Antibody Fv variants against a glutaredoxin domain-containing protein

The target was a glutaredoxin domain-containing protein from Planctomycetota: MNPTGELLVFTQETCPKCDEAKKKLKAAGMEYKEIRVDTIEGRAEFALHISSINTTPAFYYNGAEYRKVEDVLKQRGK

The starting Fv, with its heavy (H:) and light (L:) chains each numbered sequentially, was: VH: QVHLQQSGAELLRPGTSVKMSCKASGYNTNIYKMGWTKQRPGHGLEWIGDIFPATGKTNYNEKFKGKATLTADKSSSTAYMQFSSLTSEDSAIYYCARAIEDSFGFGTFAYWGQGTSVTVSS VL: DIILTQDELSNPVTSGESVSISCRSSKSLLDDNGDKGFNWFLQRPGQSPQLLIYLASKRSSGVSDRFSGSGSGTDFTLEISRVKAEDVGVYYCQQTLELPYTFGGGTKLEIK

The predicted pose of the binder on its target:
């Protein structure tokens, strides 16, 4: 399973909101692993972590799923 | 081509349980949500819950928590819904549906089974 | 829970005409990321629901371009041009913004 402290960011091709989220994460100095859900492997990875979020971007961090990058940033260091 | 085949009609007594099935055909069906919806005349459509067959992770409408149990057997591409403590209010048509492949549509159900009619009578 | 309200059509529709079906939500269905968790379904007599439109405006595969969806926030519209006999049935809106997913009460389309 995903190690504690690793941020997963689920994205797709042609996703301005995904691009904005990645930019905010980089500006905040937060490391992440990008998972492209427009691949079979990425869709499977999404299914492993995300249950209630139906769009991209989606975030998985410290055992919880998030819709907004701002909420992930609030969890940093916890 | 995605096809969902549901189990046959059920006639049941109050207080009993029923387990209905939904067999999916098609490629990679286990990584898409399988949802369940109740339809009664005069009450419209009600989403019961869904499941990712690959992991068994579920979401339930709170109204149906404790009533419905969703499971899946990924080796047979079959999802199940069990209803407990049946009452006349459970008489309905129950549909399973599989999520669309579009990455924006993870919770959007595009492929529907033919429905399972459940009748609960005293 | 998010409540979706659908109005009845006042009269049966003449074949070949256009019709608009509306759905109002008790809460905005536009999230902070600009996504619209909103779908339209058609249930023809004796059939299972068929997905027509998702994300408010995207047609599902195989759905005629006579169907178009629009709207944002709380007010959504399904437009059907050149109505045909095969369009007869009940149209349901659905929100998938948040759990539990909910449906509108349905709008019956009849042809005179």

All structures and effects on binding were computed predictions, and none was measured.

The first design carried H:F106R in CDR-H3, and computed binding went down. The phenylalanine had rested against V37, R43, F46, N54 and T55 of the target, whose residues appear here without a prefix. The arginine variant could not be placed reliably, but a positive charge probably suited this partly nonpolar site beside R43 poorly. The starting Fv remained the running best.

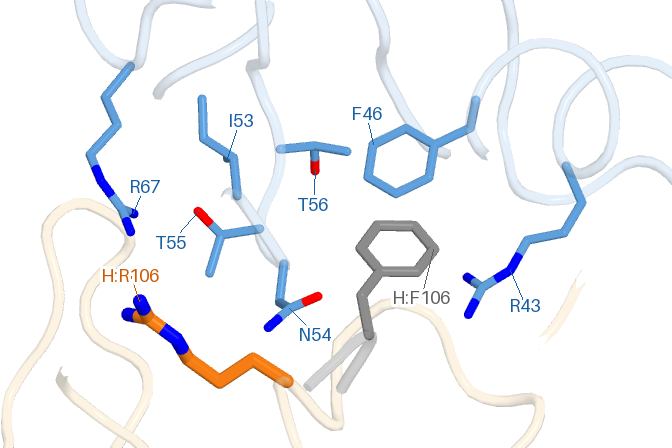
H:F106R is shown among target residues including R43, F46, N54 and T55, with the old side chain gray, the new one orange and the target's residues blue. Dashes in these pictures mark polar contacts in a single prediction; the text counts only contacts that most of the models share.

One position along, H:G107D was predicted to be deleterious. The glycine backbone had hydrogen-bonded to target N54, and the mutant gave no trustworthy model for comparison. Glycine fits tight spaces and unusual backbone angles, so an aspartate may have crowded or reshaped the loop.

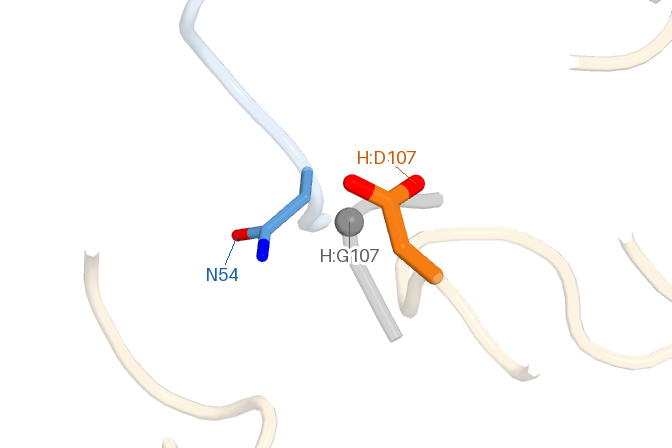
H:G107D is shown beside target N54.

In CDR-H1, the calculation disfavored H:Y32N. The tyrosine had lain against target R43, while the arrangement with asparagine was too uncertain to read. An aromatic ring offers arginine a broad surface, which a small amide probably could not replace.

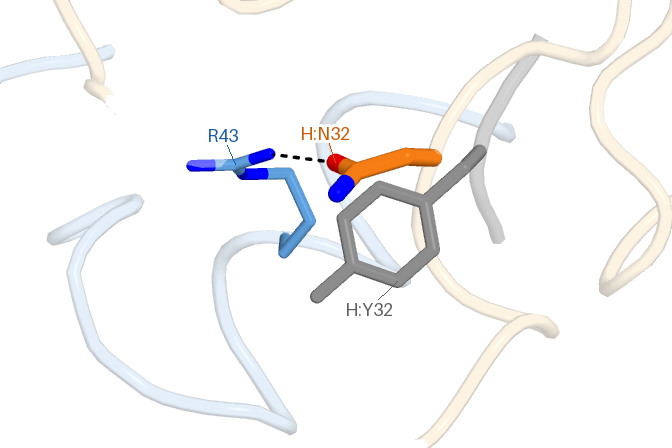
H:Y32N is shown with target R43.

Back in CDR-H3, H:F104K sent computed binding up by a large margin. The phenylalanine had touched only target Q12. The lysine kept that contact, reached T14 and hydrogen-bonded to its backbone, suggesting that a flexible chain with a donor at its tip suited this polar loop better than a ring did.

The surroundings shifted too. H:S103 gained a backbone hydrogen bond to Q12, L:D32 met K17, and L:N33 met C15. Meanwhile L:D35 lost its salt bridge to K17 and its contact with T55, and L:T96 lost its backbone hydrogen bond to N54. This design became the running best.

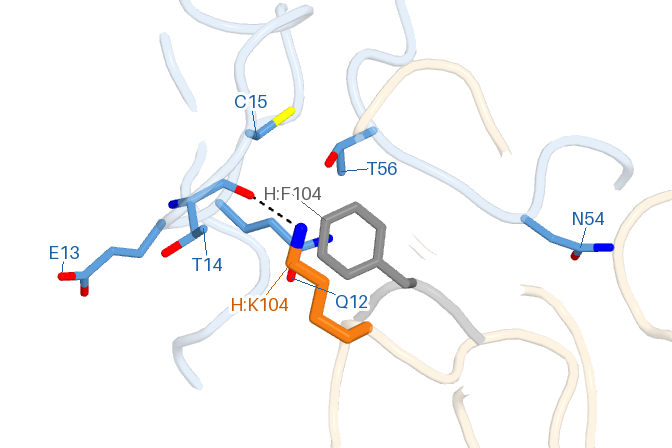
H:F104K is shown with target Q12, E13, T14, C15, N54 and T56.

On that background, H:I100E in the same loop was predicted to be damaging. Both residues made a backbone hydrogen bond to target R43, so the contacts did not explain the result. The isoleucine may have helped support the loop from within the antibody, and it was retained.

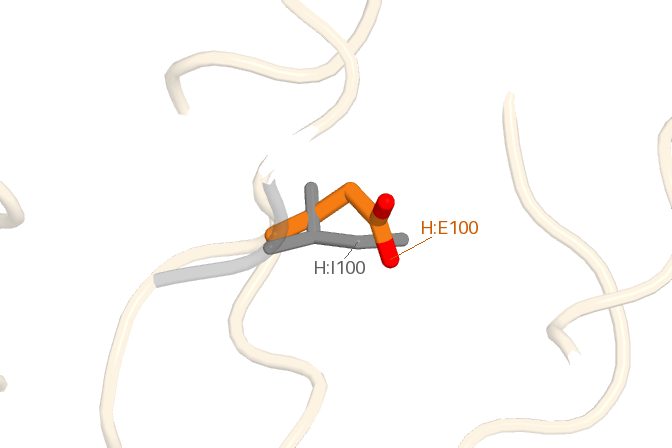
H:I100E is shown with no target residue near enough to be drawn.

The next design combined H:A54I in CDR-H2 with H:F106L in CDR-H3, and the pair was predicted to be beneficial. The alanine had made no lasting contact, whereas isoleucine reached A47 and L48, a nonpolar patch on a target helix. Leucine at H:106 gave up V37 but held R43, F46, N54 and T55, and H:S103 picked up D38. The added hydrophobic contact was a plausible source of the gain, although neither mutation was tested alone. Both entered the running best.

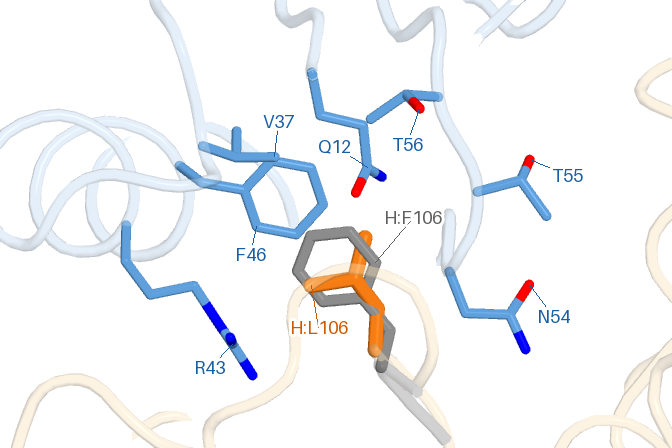
H:F106L is shown among target residues including V37, R43, F46, N54 and T55.

With H:T55S in CDR-H2, computed binding went up. Like the threonine, the serine touched target L48, but it also hydrogen-bonded to the backbone of A47. Removing the methyl group may have let the hydroxyl turn toward that partner. Nearby, H:K57 gained contact with H49 and H:F52 lost contact with S51. The serine was carried forward.

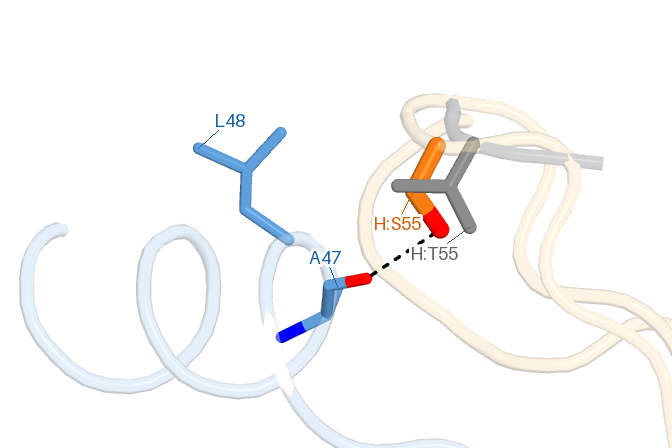
H:T55S is shown beside target A47 and L48.

H:Y32T in CDR-H1 was disfavored relative to this running best. Where tyrosine had leaned on target R43, threonine found no consistent partner. Contacts with S52 appeared elsewhere, through a hydrogen bond from H:N59 to its backbone and packing by L:L99, but apparently did not compensate. Together with the asparagine result, this suggested that small polar residues lacked the reach and surface needed here.

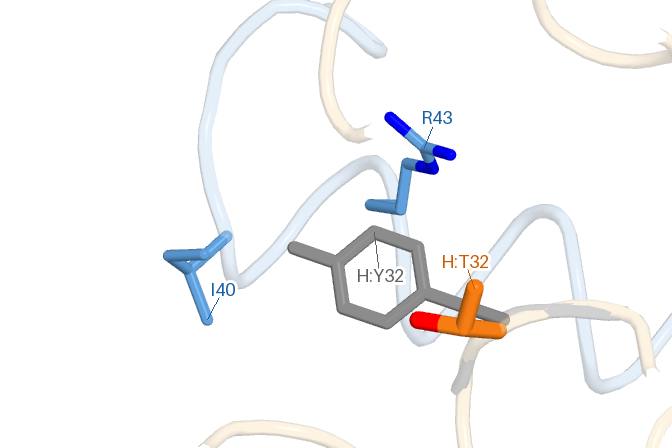
H:Y32T is shown with target I40 and R43.

In CDR-L3, L:Y101H was predicted to be neutral. Histidine preserved the hydrogen bond that tyrosine had made to target N54, so either polar ring seemed able to do the job. The running best kept its tyrosine.

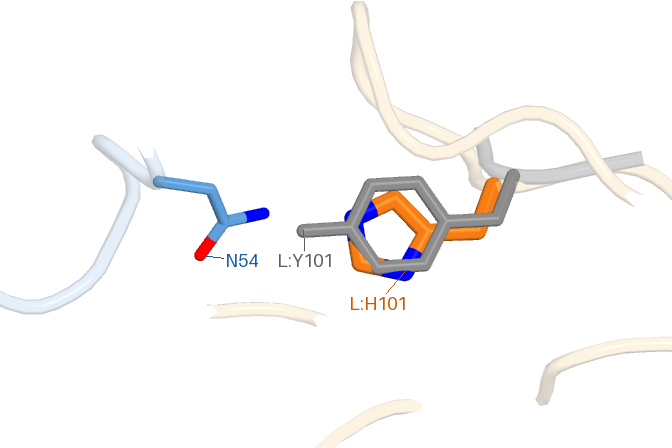
L:Y101H is shown beside target N54.

Computed binding went down with H:S55I in CDR-H2. Isoleucine still touched target L48 but had no hydroxyl to bond to the A47 backbone. H:K57 also exchanged its packing against H49 for a hydrogen bond to that residue's backbone. Threonine and isoleucine both branch close to the main chain and both trailed serine, so the position appeared to suit a small, unhindered donor.

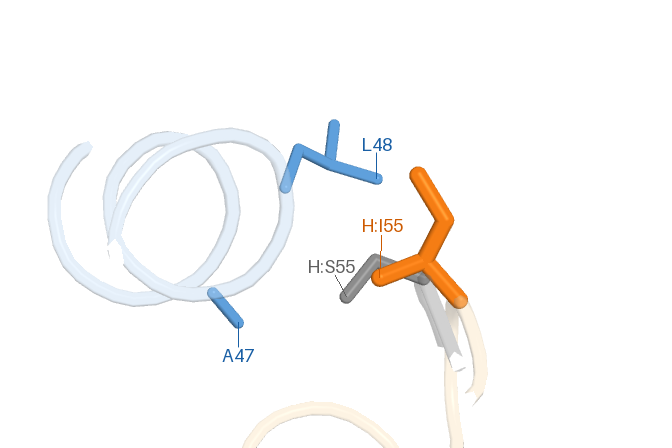
H:S55I is shown with target A47 and L48.

Another design paired H:K57D in CDR-H2 with the reversion H:L106F in CDR-H3, and it was predicted to be deleterious. The lysine had stretched along target L48, H49 and S51, while the shorter aspartate reached only S51. Phenylalanine recovered V37 and H:F52 recovered S51, but H:S103 lost D38. The shortening and charge reversal at H:57 could have been costly, though their effect could not be separated from that of the reversion. Neither mutation was kept.

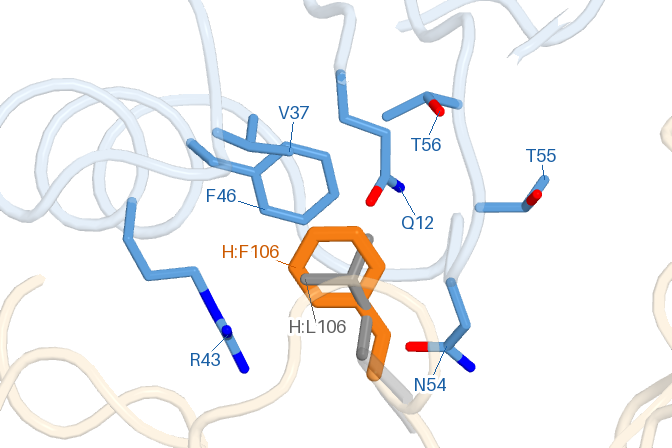
H:L106F is shown among target residues including V37, R43, F46, N54 and T55.

H:E101D in CDR-H3 was predicted to be tolerated, with little change either way. The hydrogen bond to target R43 came from the binder's backbone and survived the shortening, which probably explained why side-chain length mattered little. The glutamate stayed.

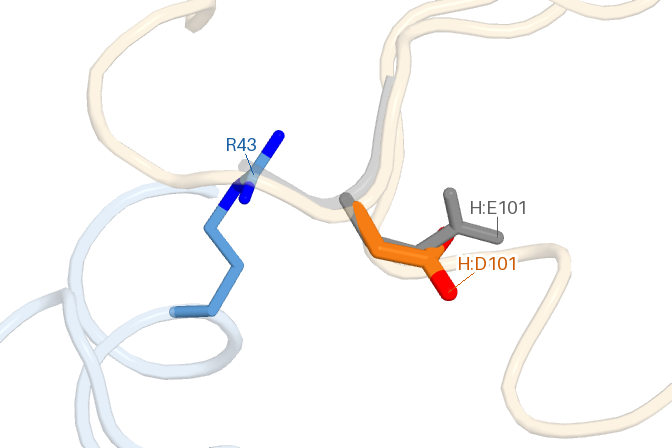
H:E101D is shown beside target R43.

The calculation disfavored H:L106T in the same loop. Threonine still touched target R43 and N54 and even hydrogen-bonded to R43, but it lost F46 and T55. Although H:F52 regained S51, the backbone hydrogen bonds from H:I100 and H:E101 to R43 disappeared, as did the one from H:S103 to Q12. A larger hydrophobic residue at H:106 therefore seemed to seat the whole loop in a way that a new polar contact could not.

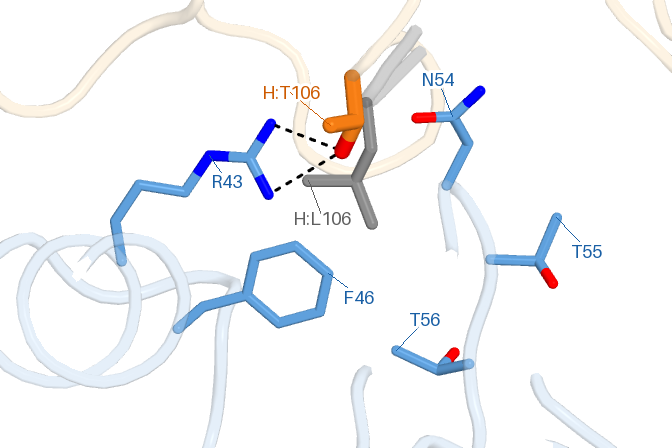
H:L106T is shown with target R43, F46, N54, T55 and T56.

H:F52V in CDR-H2 and H:K104P in CDR-H3 came together, and the combination was predicted to be damaging. The phenylalanine had covered target F46, A47 and I50, whereas valine met A47 and S51. Proline lost the lysine's interactions with T14 and only grazed Q12. H:S103 also lost its hydrogen bonds to Q12, and L:D32 parted from K17. New contacts from H:N28 and H:I31 to I40, and from H:K33 to S51, did not appear to make up the difference. Reduced hydrophobic cover, a stiffened CDR-H3 or both could have been responsible, and the pair was dropped.

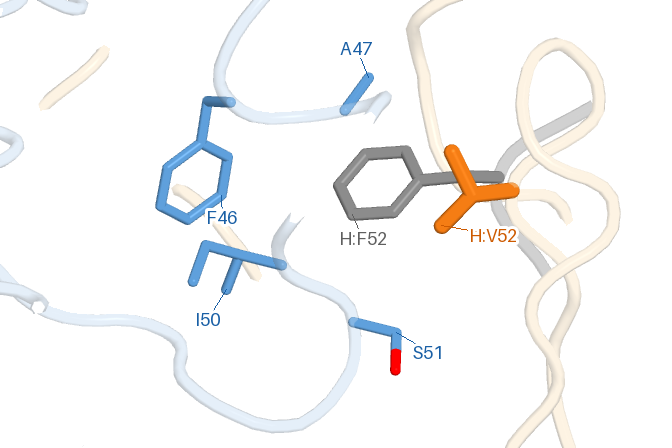
H:F52V is shown with target F46, A47, I50 and S51.

H:F52Y left computed binding about level with the running best. Tyrosine kept target A47 and I50 and traded F46 for S51, suggesting that the site could accommodate an added hydroxyl on the ring. The phenylalanine was retained.

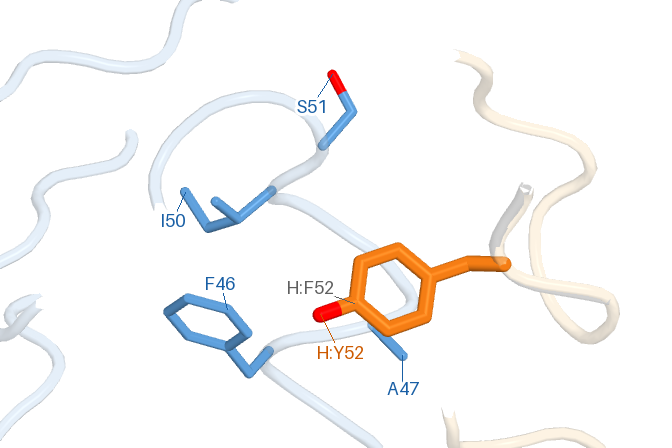
H:F52Y is shown with target F46, A47, I50 and S51.

On the light chain, L:D32E in CDR-L1 and L:L99Q in CDR-L3 were together predicted to be neutral. Glutamate lay against target K17 as aspartate had, and glutamine hydrogen-bonded to the backbone of S52, a residue that leucine had merely brushed. That bond may have done little more than replace one to water, or the two mutations may have offset each other. Neither was carried forward.

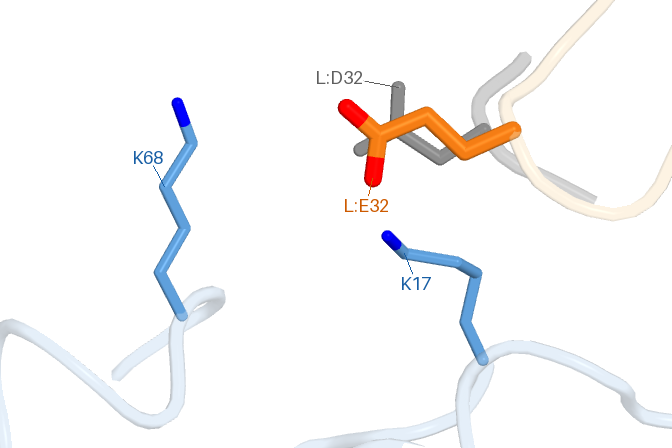
L:D32E is shown with target K17 and K68.

The best design overall thus carried H:A54I, H:T55S, H:F104K and H:F106L. Its computed binding was far above that of the starting Fv, and its interface was modelled with confidence. Its sequence was: VH: QVHLQQSGAELLRPGTSVKMSCKASGYNTNIYKMGWTKQRPGHGLEWIGDIFPISGKTNYNEKFKGKATLTADKSSSTAYMQFSSLTSEDSAIYYCARAIEDSKGLGTFAYWGQGTSVTVSS VL: DIILTQDELSNPVTSGESVSISCRSSKSLLDDNGDKGFNWFLQRPGQSPQLLIYLASKRSSGVSDRFSGSGSGTDFTLEISRVKAEDVGVYYCQQTLELPYTFGGGTKLEIK

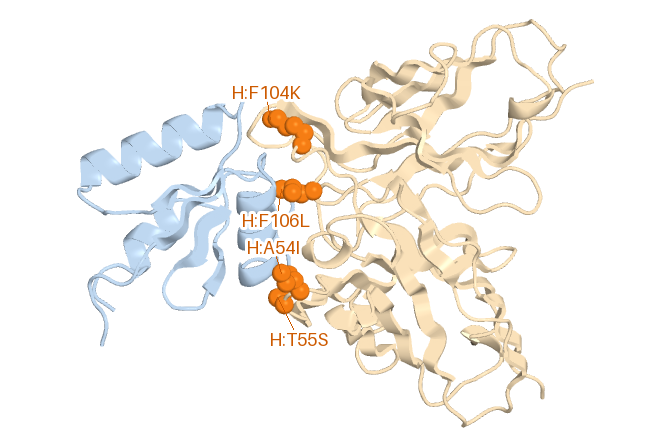
The whole final complex is shown with the target pale blue, the binder pale orange and the side chains that differ from the start as orange spheres.

Taken together, the predictions favored a binder whose CDR-H3 set a sizeable hydrophobic residue, leucine or phenylalanine, at H:106 against target R43, F46, N54 and T55. They strongly preferred lysine to phenylalanine at H:104, where it could reach the T14 backbone. Along the target's F46 to S51 stretch, the favored designs had an aromatic ring at H:52, isoleucine at H:54, serine at H:55 and lysine at H:57, although the evidence for H:54 and H:57, and for needing a ring at H:52, came only from paired mutations. Tyrosine was preferred at H:32 against R43, while either tyrosine or histidine at L:101 supplied a hydrogen bond to N54.

The predictions argued against arginine or threonine at H:106, acidic replacements for H:I100 and H:G107, small polar residues at H:32 and branched ones at H:55. They also warned against judging a mutation by a new hydrogen bond alone, since such bonds accompanied gains at H:55 and H:104, where the residue kept its existing contacts, but not at H:106, where hydrophobic contact was lost.